# Fitting a nanobody to TusA

The chosen site on TusA, a sulfur carrier protein from Enterobacterales, poses a mixed chemical problem: greasy side chains sit right beside charged ones. A binder must cover the former without leaving the latter buried and unpaired.

Target sequence: MILNLIGLRCPEPIMVIRKTIRNIKKNEKILVLSDDPATKRDIPNFCYFMEHQLLKHEITIKPYRFLLKKGL

Starting nanobody: EVQLLESGGGLVQPGGSLRLSCAASGRSISNYDLAWFRQAPGKERELVSEIESDGTIEYADSVKGRFTISRDNSKNTLYLQMNSLKPEDTAVYYCNALRVRGGHVSIYWGQGTLVTVSS

A model of the two together, with the target as the first chain:
Amino acid sequence: MILNLIGLRCPEPIMVIRKTIRNIKKNEKILVLSDDPATKRDIPNFCYFMEHQLLKHEITIKPYRFLLKKGL
Amino acid sequence: EVQLLESGGGLVQPGGSLRLSCAASGRSISNYDLAWFRQAPGKERELVSEIESDGTIEYADSVKGRFTISRDNSKNTLYLQMNSLKPEDTAVYYCNALRVRGGHVSIYWGQGTLVTVSS
Repeated sequence: MILNLIGLRCPEPIMVIRKTIRNIKKNEKILVLSDDPATKRDIPNFCYFMEHQLLKHEITIKPYRFLLKKGL
Repeated sequence: EVQLLESGGGLVQPGGSLRLSCAASGRSISNYDLAWFRQAPGKERELVSEIESDGTIEYADSVKGRFTISRDNSKNTLYLQMNSLKPEDTAVYYCNALRVRGGHVSIYWGQGTLVTVSS
């Protein structure tokens, strides 16, 4: 699924990602789009602390892209 | 399409209590996850407490045992009972409503209500 967060600013991107990933099944994937610089740190930290996988990210130009996989 | 209006802030002594209200208008918020955030001067906005549409409640560690979140869907209103207030609780308190469905995001913020805890 694609989750478009362009235009949202801290803490909004993480609020939305947390709700979205809670409602999907283990091993399902979300492609997150963002233009908030804070997500470059916040999304990897969220995945680490919440035990989800950050499979891929592209942050060199906007929009940033983060491919997440639900773990536990 | 949803408008949120906080009230109940003010000046209170340490150890005191306040009750915040957040009245929603425009549409029912029964399907929304509702939250209180706060922002102290020079700090980022932080989660205080959340009550989900299914009734699930979370608190930040710093307020656990002192604050109680509740919602009344029939009045379209969110509440925060704040007891045993400390100077570190001084902040602007914001109401938030969030719904995410099928990748569609609805998010609303109130304008905030100031809480000052000082002797």

Nothing here has been assayed, so all structures and binding effects are model predictions. Numbering runs sequentially along each chain, not by an antibody scheme. Every swap is in the nanobody, and each variant is built on the current lead, initially the starting design.

## 1. Asp33Leu, Glu52Asp, Leu98Arg

Q: Can this variant out-bind the current lead in the prediction?

A: No, it falls far short, with no reliable pose. In the lead, Asp33 (CDR1) and Glu52 (CDR2) form salt bridges with TusA's Lys19, while Leu98 (CDR3) rests against its Met15 and Lys19. Removing an acid and adding a positive charge near that lysine may both hurt.

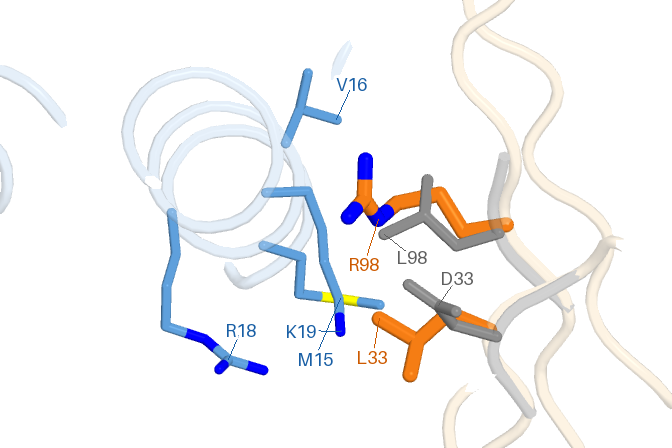
Leu98Arg and Asp33Leu are overlaid on the earlier pose near Met15 and Lys19, with old side chains gray, new ones orange and target residues blue. Each close-up shows one of several predicted models, with close polar atoms joined by dashes; the discussion ignores those that don't recur across predictions.

## 2. Ile107Asn

Q: True or false: Ile107Asn is predicted to favor binding.

A: False; it would strongly disfavor it. Ile107 in CDR3 lies against the target's Glu12, and with asparagine no convincing complex emerges. A small amide probably cannot replace that nonpolar surface.

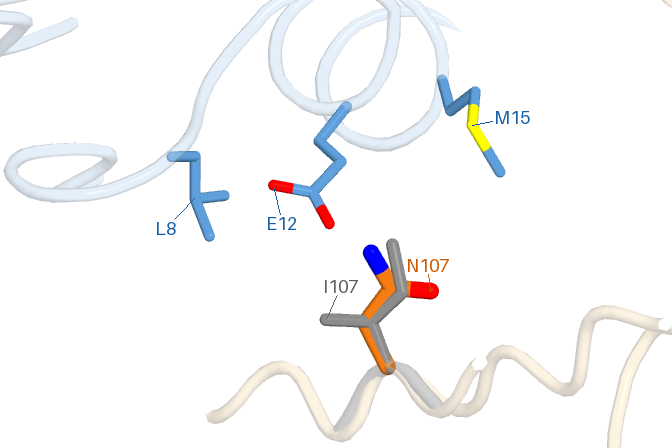
Ile107Asn is overlaid on the earlier pose beside TusA's Leu8, Glu12 and Met15.

## 3. Asp33Glu, Glu52Asp, Val105Ile

Q: Would these swaps be expected to raise or lower binding?

A: Raise it, most likely, and this variant becomes the lead. The longer Glu33 bridges to TusA's Arg22 as well as Lys19, and the shorter Asp52 keeps both partners. Ile105 in CDR3 covers the target's Val16, as valine did.

The nanobody's Ile107 and Trp109 pick up TusA's Leu8 and Pro11 respectively, while its Glu50 loses Lys19. No single swap can claim the gain.

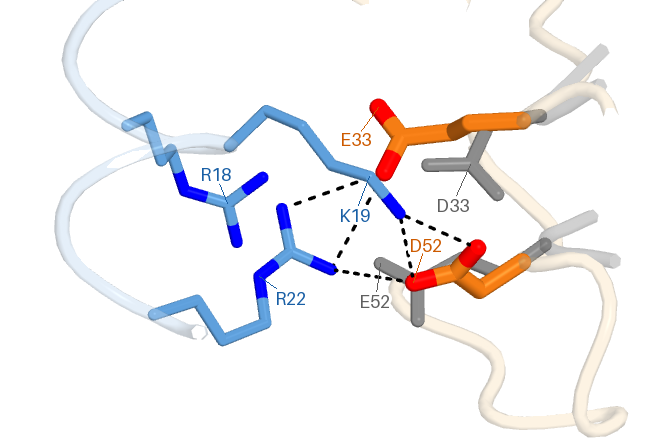
Glu52Asp and Asp33Glu appear with TusA's Arg18, Lys19 and Arg22.

## 4. Asp52Glu

Q: Does Asp52Glu tend to improve or spoil modelled binding?

A: It tends to spoil it badly, leaving no dependable pose. Asp52 pairs with TusA's Lys19 and Arg22, and glutamate keeps the charge but adds length. The starting design accommodates Glu52 alongside Asp33, so the two acids' lengths may need to complement each other.

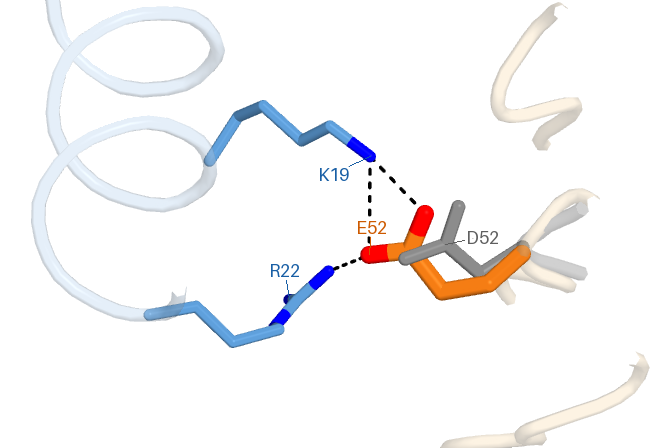
Asp52Glu is shown beside TusA's Lys19 and Arg22.

## 5. Ile107Lys

Q: Can Ile107Lys be expected to out-bind the current lead?

A: No, it falls far short and cannot be placed with confidence. Lysine could in principle pair with TusA's Glu12, but Ile107's branched hydrocarbon, lying against Leu8 and Glu12, seems more valuable.

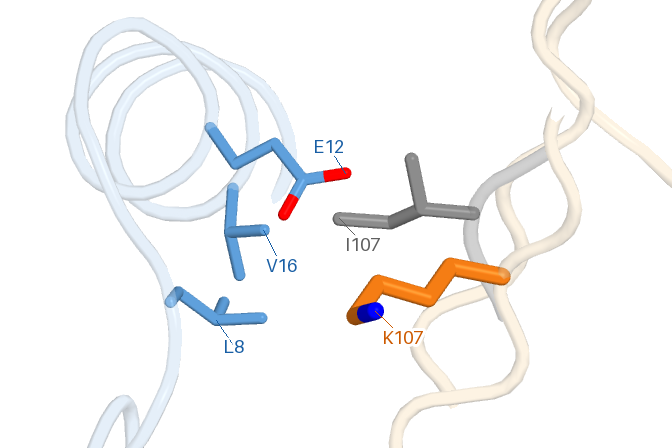
Ile107Lys is shown with TusA's Leu8, Glu12 and Val16.

## 6. Val100Gln

Q: True or false: in the model, Val100Gln favors binding.

A: False; it strongly disfavors it, and no clear pose remains. Val100 in CDR3 leans on TusA's Lys19. Much of a lysine side chain is hydrocarbon, which may suit a nonpolar neighbor better than an amide.

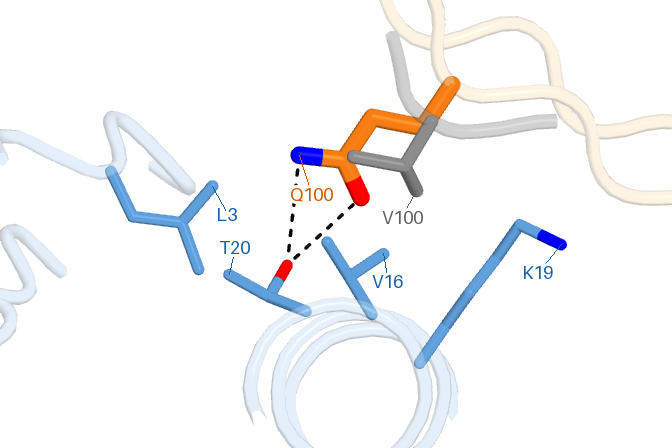
Val100Gln is shown near TusA's Val16, Lys19 and Thr20.

## 7. Asn96Phe

Q: Would Asn96Phe be expected to raise or lower binding?

A: Raise it, most likely, so it is carried forward. Asn96 in CDR3 only grazes TusA's Met15, whereas phenylalanine settles against it. Framework Leu47 also reaches Met15, while Trp109 lets go of it. Aromatic rings pair well with methionine, which plausibly explains the gain.

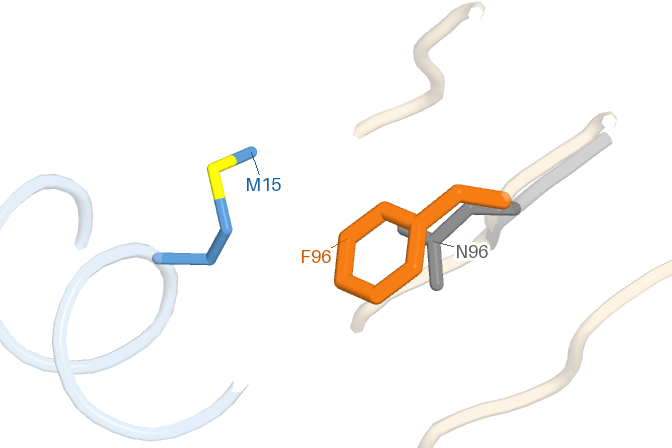
Asn96Phe is shown next to TusA's Met15.

## 8. Glu50Met

Q: Is Glu50Met predicted to improve or spoil binding?

A: It seems to do neither, and the lead stands. Glu50 in CDR2 bridges to TusA's Arg18 and Arg22, while methionine merely brushes Arg22. These bridges may repay little more than the cost of stripping water from the charges.

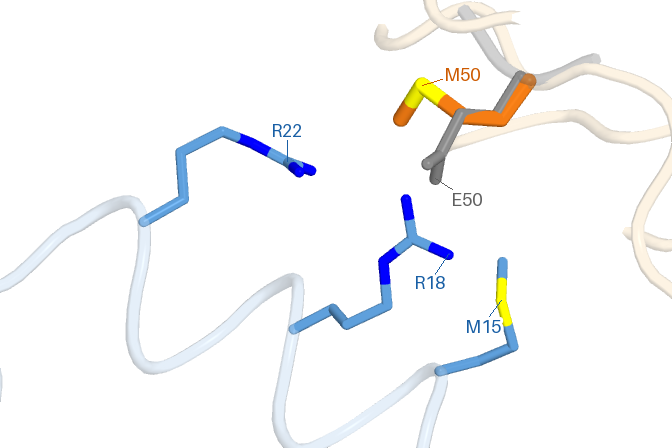
Glu50Met is shown with TusA's Met15, Arg18 and Arg22.

## 9. Leu98Tyr, Ile107Tyr

Q: Can this variant out-bind the current lead in the model?

A: No, it falls far short, without a credible pose. Leu98 fits against TusA's Met15, Val16 and Lys19, and Ile107 against its Leu8 and Glu12. Tyrosine may be too bulky at either position, or both.

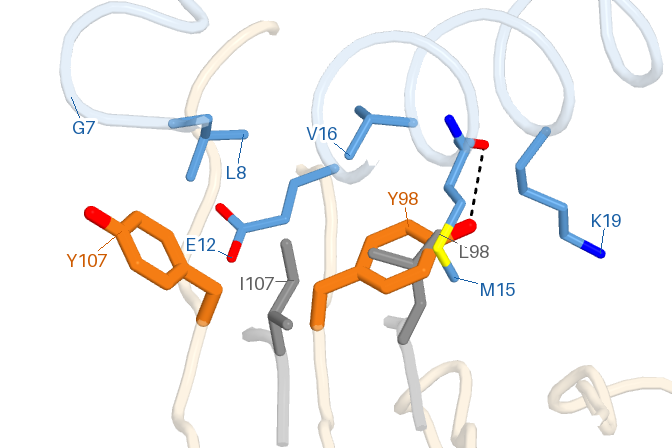
Leu98Tyr and Ile107Tyr appear with TusA's Leu8, Glu12, Met15, Val16 and Lys19.

## 10. Ile107Arg

Q: True or false: Ile107Arg is predicted to favor binding.

A: False; it would strongly disfavor it. Arginine keeps isoleucine's contacts with TusA's Leu8 and Glu12 and adds a salt bridge to Glu12, against which the nanobody's Phe96 and Trp109 now also press. The contacts do not explain the loss, though partly burying a charge could be costly.

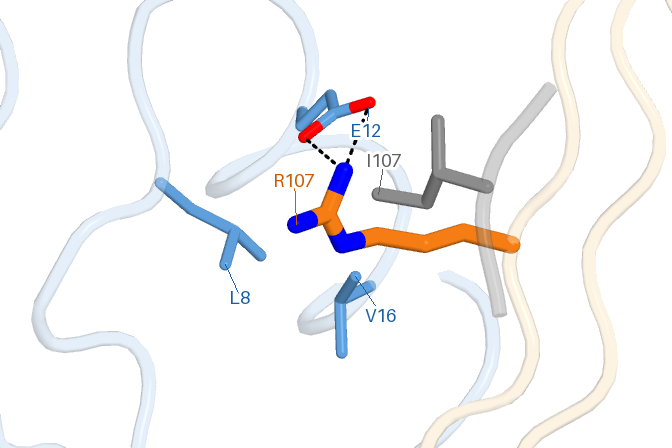
Ile107Arg is shown beside TusA's Leu8, Glu12 and Val16.

## 11. Glu58Tyr, Phe96Leu, Leu98Glu

Q: Would these swaps be expected to raise or lower binding?

A: Lower it sharply, most likely, and no trustworthy pose results. Glu58 in CDR2 only skims TusA's Arg18, but Phe96 and Leu98 both cover its Met15. Losing the ring or putting an acid on this greasy patch could be responsible.

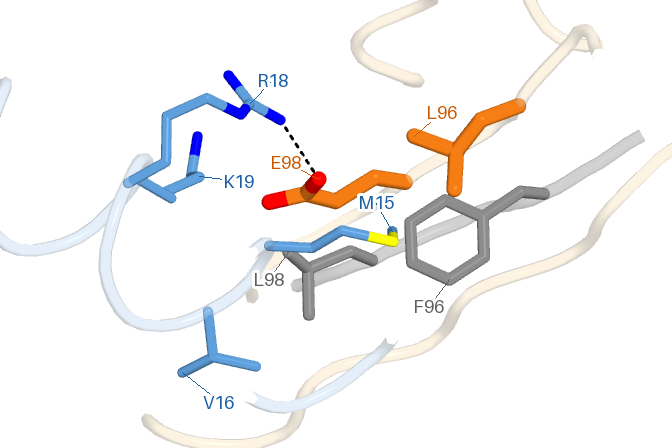
Leu98Glu and Phe96Leu appear with TusA's Met15, Val16, Arg18 and Lys19.

## 12. Glu33Gln, Asp52Trp, Ser53Tyr

Q: Do these swaps tend to improve or spoil modelled binding?

A: They tend to spoil it severely, leaving the pose uncertain. Glu33 pairs with TusA's Arg22, Asp52 pairs with its Lys19 and Arg22, and Ser53 in CDR2 sits at the fringe of Lys19. Removing both acids while adding large rings probably leaves those charges crowded and poorly compensated.

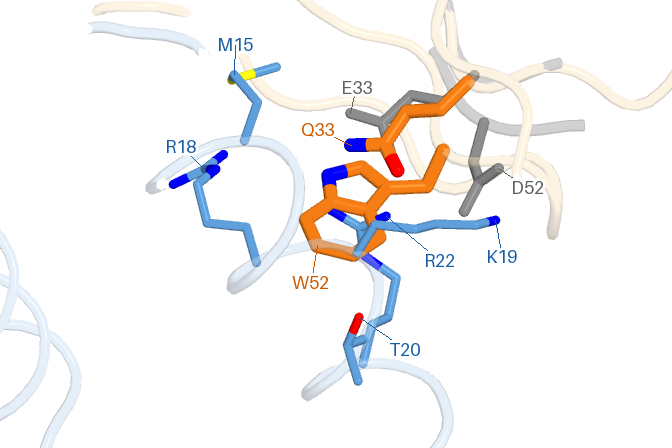
Asp52Trp and Glu33Gln are overlaid on the earlier pose near TusA's Arg18, Lys19 and Arg22.

## 13. Phe96Tyr, Leu98Gly, Val100Leu

Q: Can this variant be expected to out-bind the current lead?

A: No, it falls short. Tyr96 still covers TusA's Met15, and Leu100, like valine, makes only glancing contacts. Gly98 gives up leucine's hold on the target's Met15, Val16 and Lys19, the likeliest cause, though it is not isolated. Framework Glu44 gains a salt bridge to TusA's Arg41 without rescuing the variant.

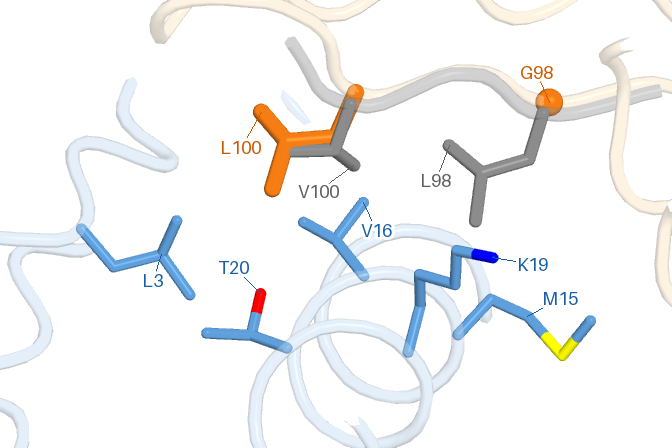
Leu98Gly and Val100Leu appear with TusA's Met15, Val16, Lys19 and Thr20.

## 14. Phe96His

Q: True or false: in the model, Phe96His favors binding.

A: False; it strongly disfavors it. Histidine trades packing against TusA's Met15 for a hydrogen bond to its Glu12. Despite some new contacts elsewhere, the nanobody's Leu98, Ile107 and Trp109 lose their packing with Lys19, Glu12 and Pro11 respectively. A polar ring seems a poor substitute here.

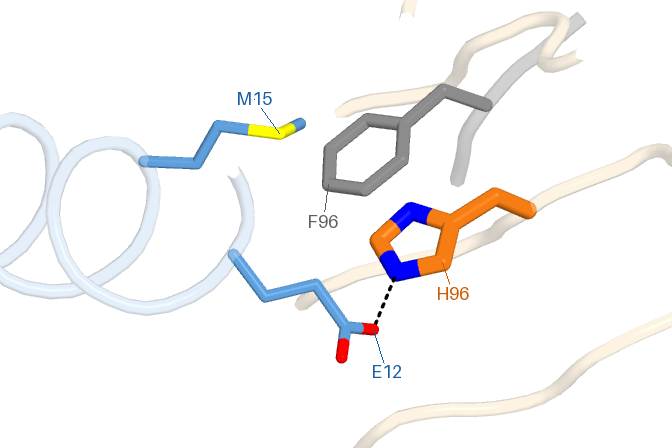
Phe96His is shown with TusA's Glu12 and Met15.

## 15. Glu50Met, Val100Ile

Q: Would this pair be expected to raise or lower binding?

A: Raise it, most likely, and both swaps are kept. Ile100 sits firmly against TusA's Val16 and Lys19, which valine only grazes in the preceding lead. Met50 gives up the bridges to its Arg18 and Arg22, and the nanobody's Glu44 pairs with Arg41. Since Glu50Met alone is neutral, isoleucine's extra carbon probably supplies the gain.

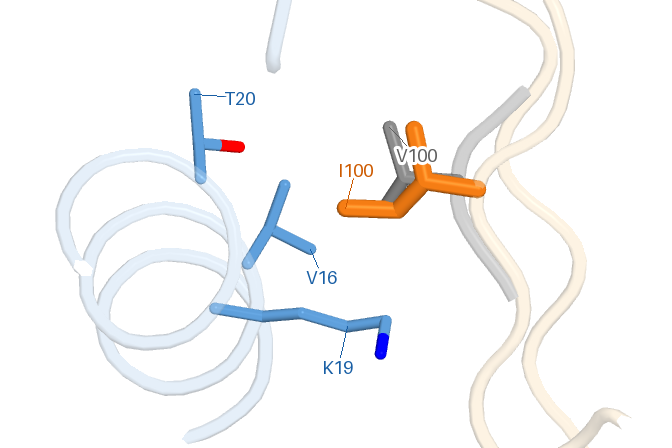
Val100Ile is shown beside TusA's Val16, Lys19 and Thr20.

## 16. Asp52Glu, Phe96Asn, Ile107Asn

Q: Are these swaps predicted to improve or spoil binding?

A: They spoil it badly, with no reliable pose. They disturb Asp52's bridges to TusA's Lys19 and Arg22, Phe96's cover of Met15, and Ile107's fit against Leu8 and Glu12. Each incoming residue also fares worse in an earlier single-swap comparison, so all may contribute.

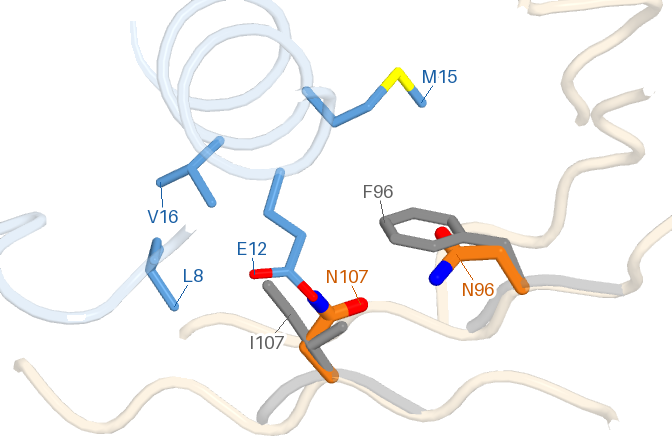
Ile107Asn and Phe96Asn are overlaid on the earlier pose near TusA's Leu8, Glu12 and Met15.

## What TusA wants from a binder

Variant 15 is the best overall, with a confidently modelled interface and far better predicted binding than the start. It carries Asp33Glu, Glu50Met, Glu52Asp, Asn96Phe, Val100Ile and Val105Ile.

Final nanobody: EVQLLESGGGLVQPGGSLRLSCAASGRSISNYELAWFRQAPGKERELVSMIDSDGTIEYADSVKGRFTISRDNSKNTLYLQMNSLKPEDTAVYYCFALRIRGGHISIYWGQGTLVTVSS

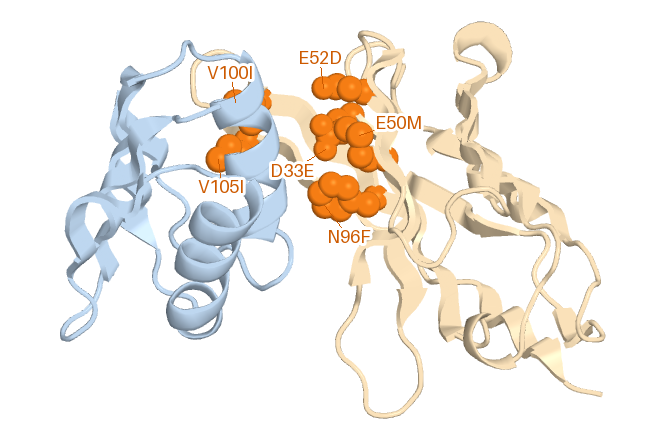
The final complex shows TusA in pale blue and the nanobody in pale orange, with side chains changed from the start as orange spheres.

The predictions favor nonpolar cover for TusA's helical Met15 and Val16. The nanobody's Phe96 and Leu98, backed by framework Phe37 and Leu47, surround Met15, while Leu98, Ile100 and Ile105 meet Val16. Ile107 lies against the target's Leu8 and Glu12, and Trp109 rests on Pro11 and hydrogen-bonds to Glu12.

Along the basic edge, the predictions favor acids of matched length: the nanobody's Glu33 pairs with Arg22, and Asp52 with Lys19 and Arg22. Its Glu58 and Glu44 also bridge to Arg18 and Arg41, while the acid at position 50 appears dispensable.

They disfavor lengthening Asp52 alongside Glu33, putting asparagine or histidine at 96 or glutamine at 100, and making 107 polar or charged, even to gain a salt bridge. Every variant replacing Leu98 also fares worse, though always with other swaps present.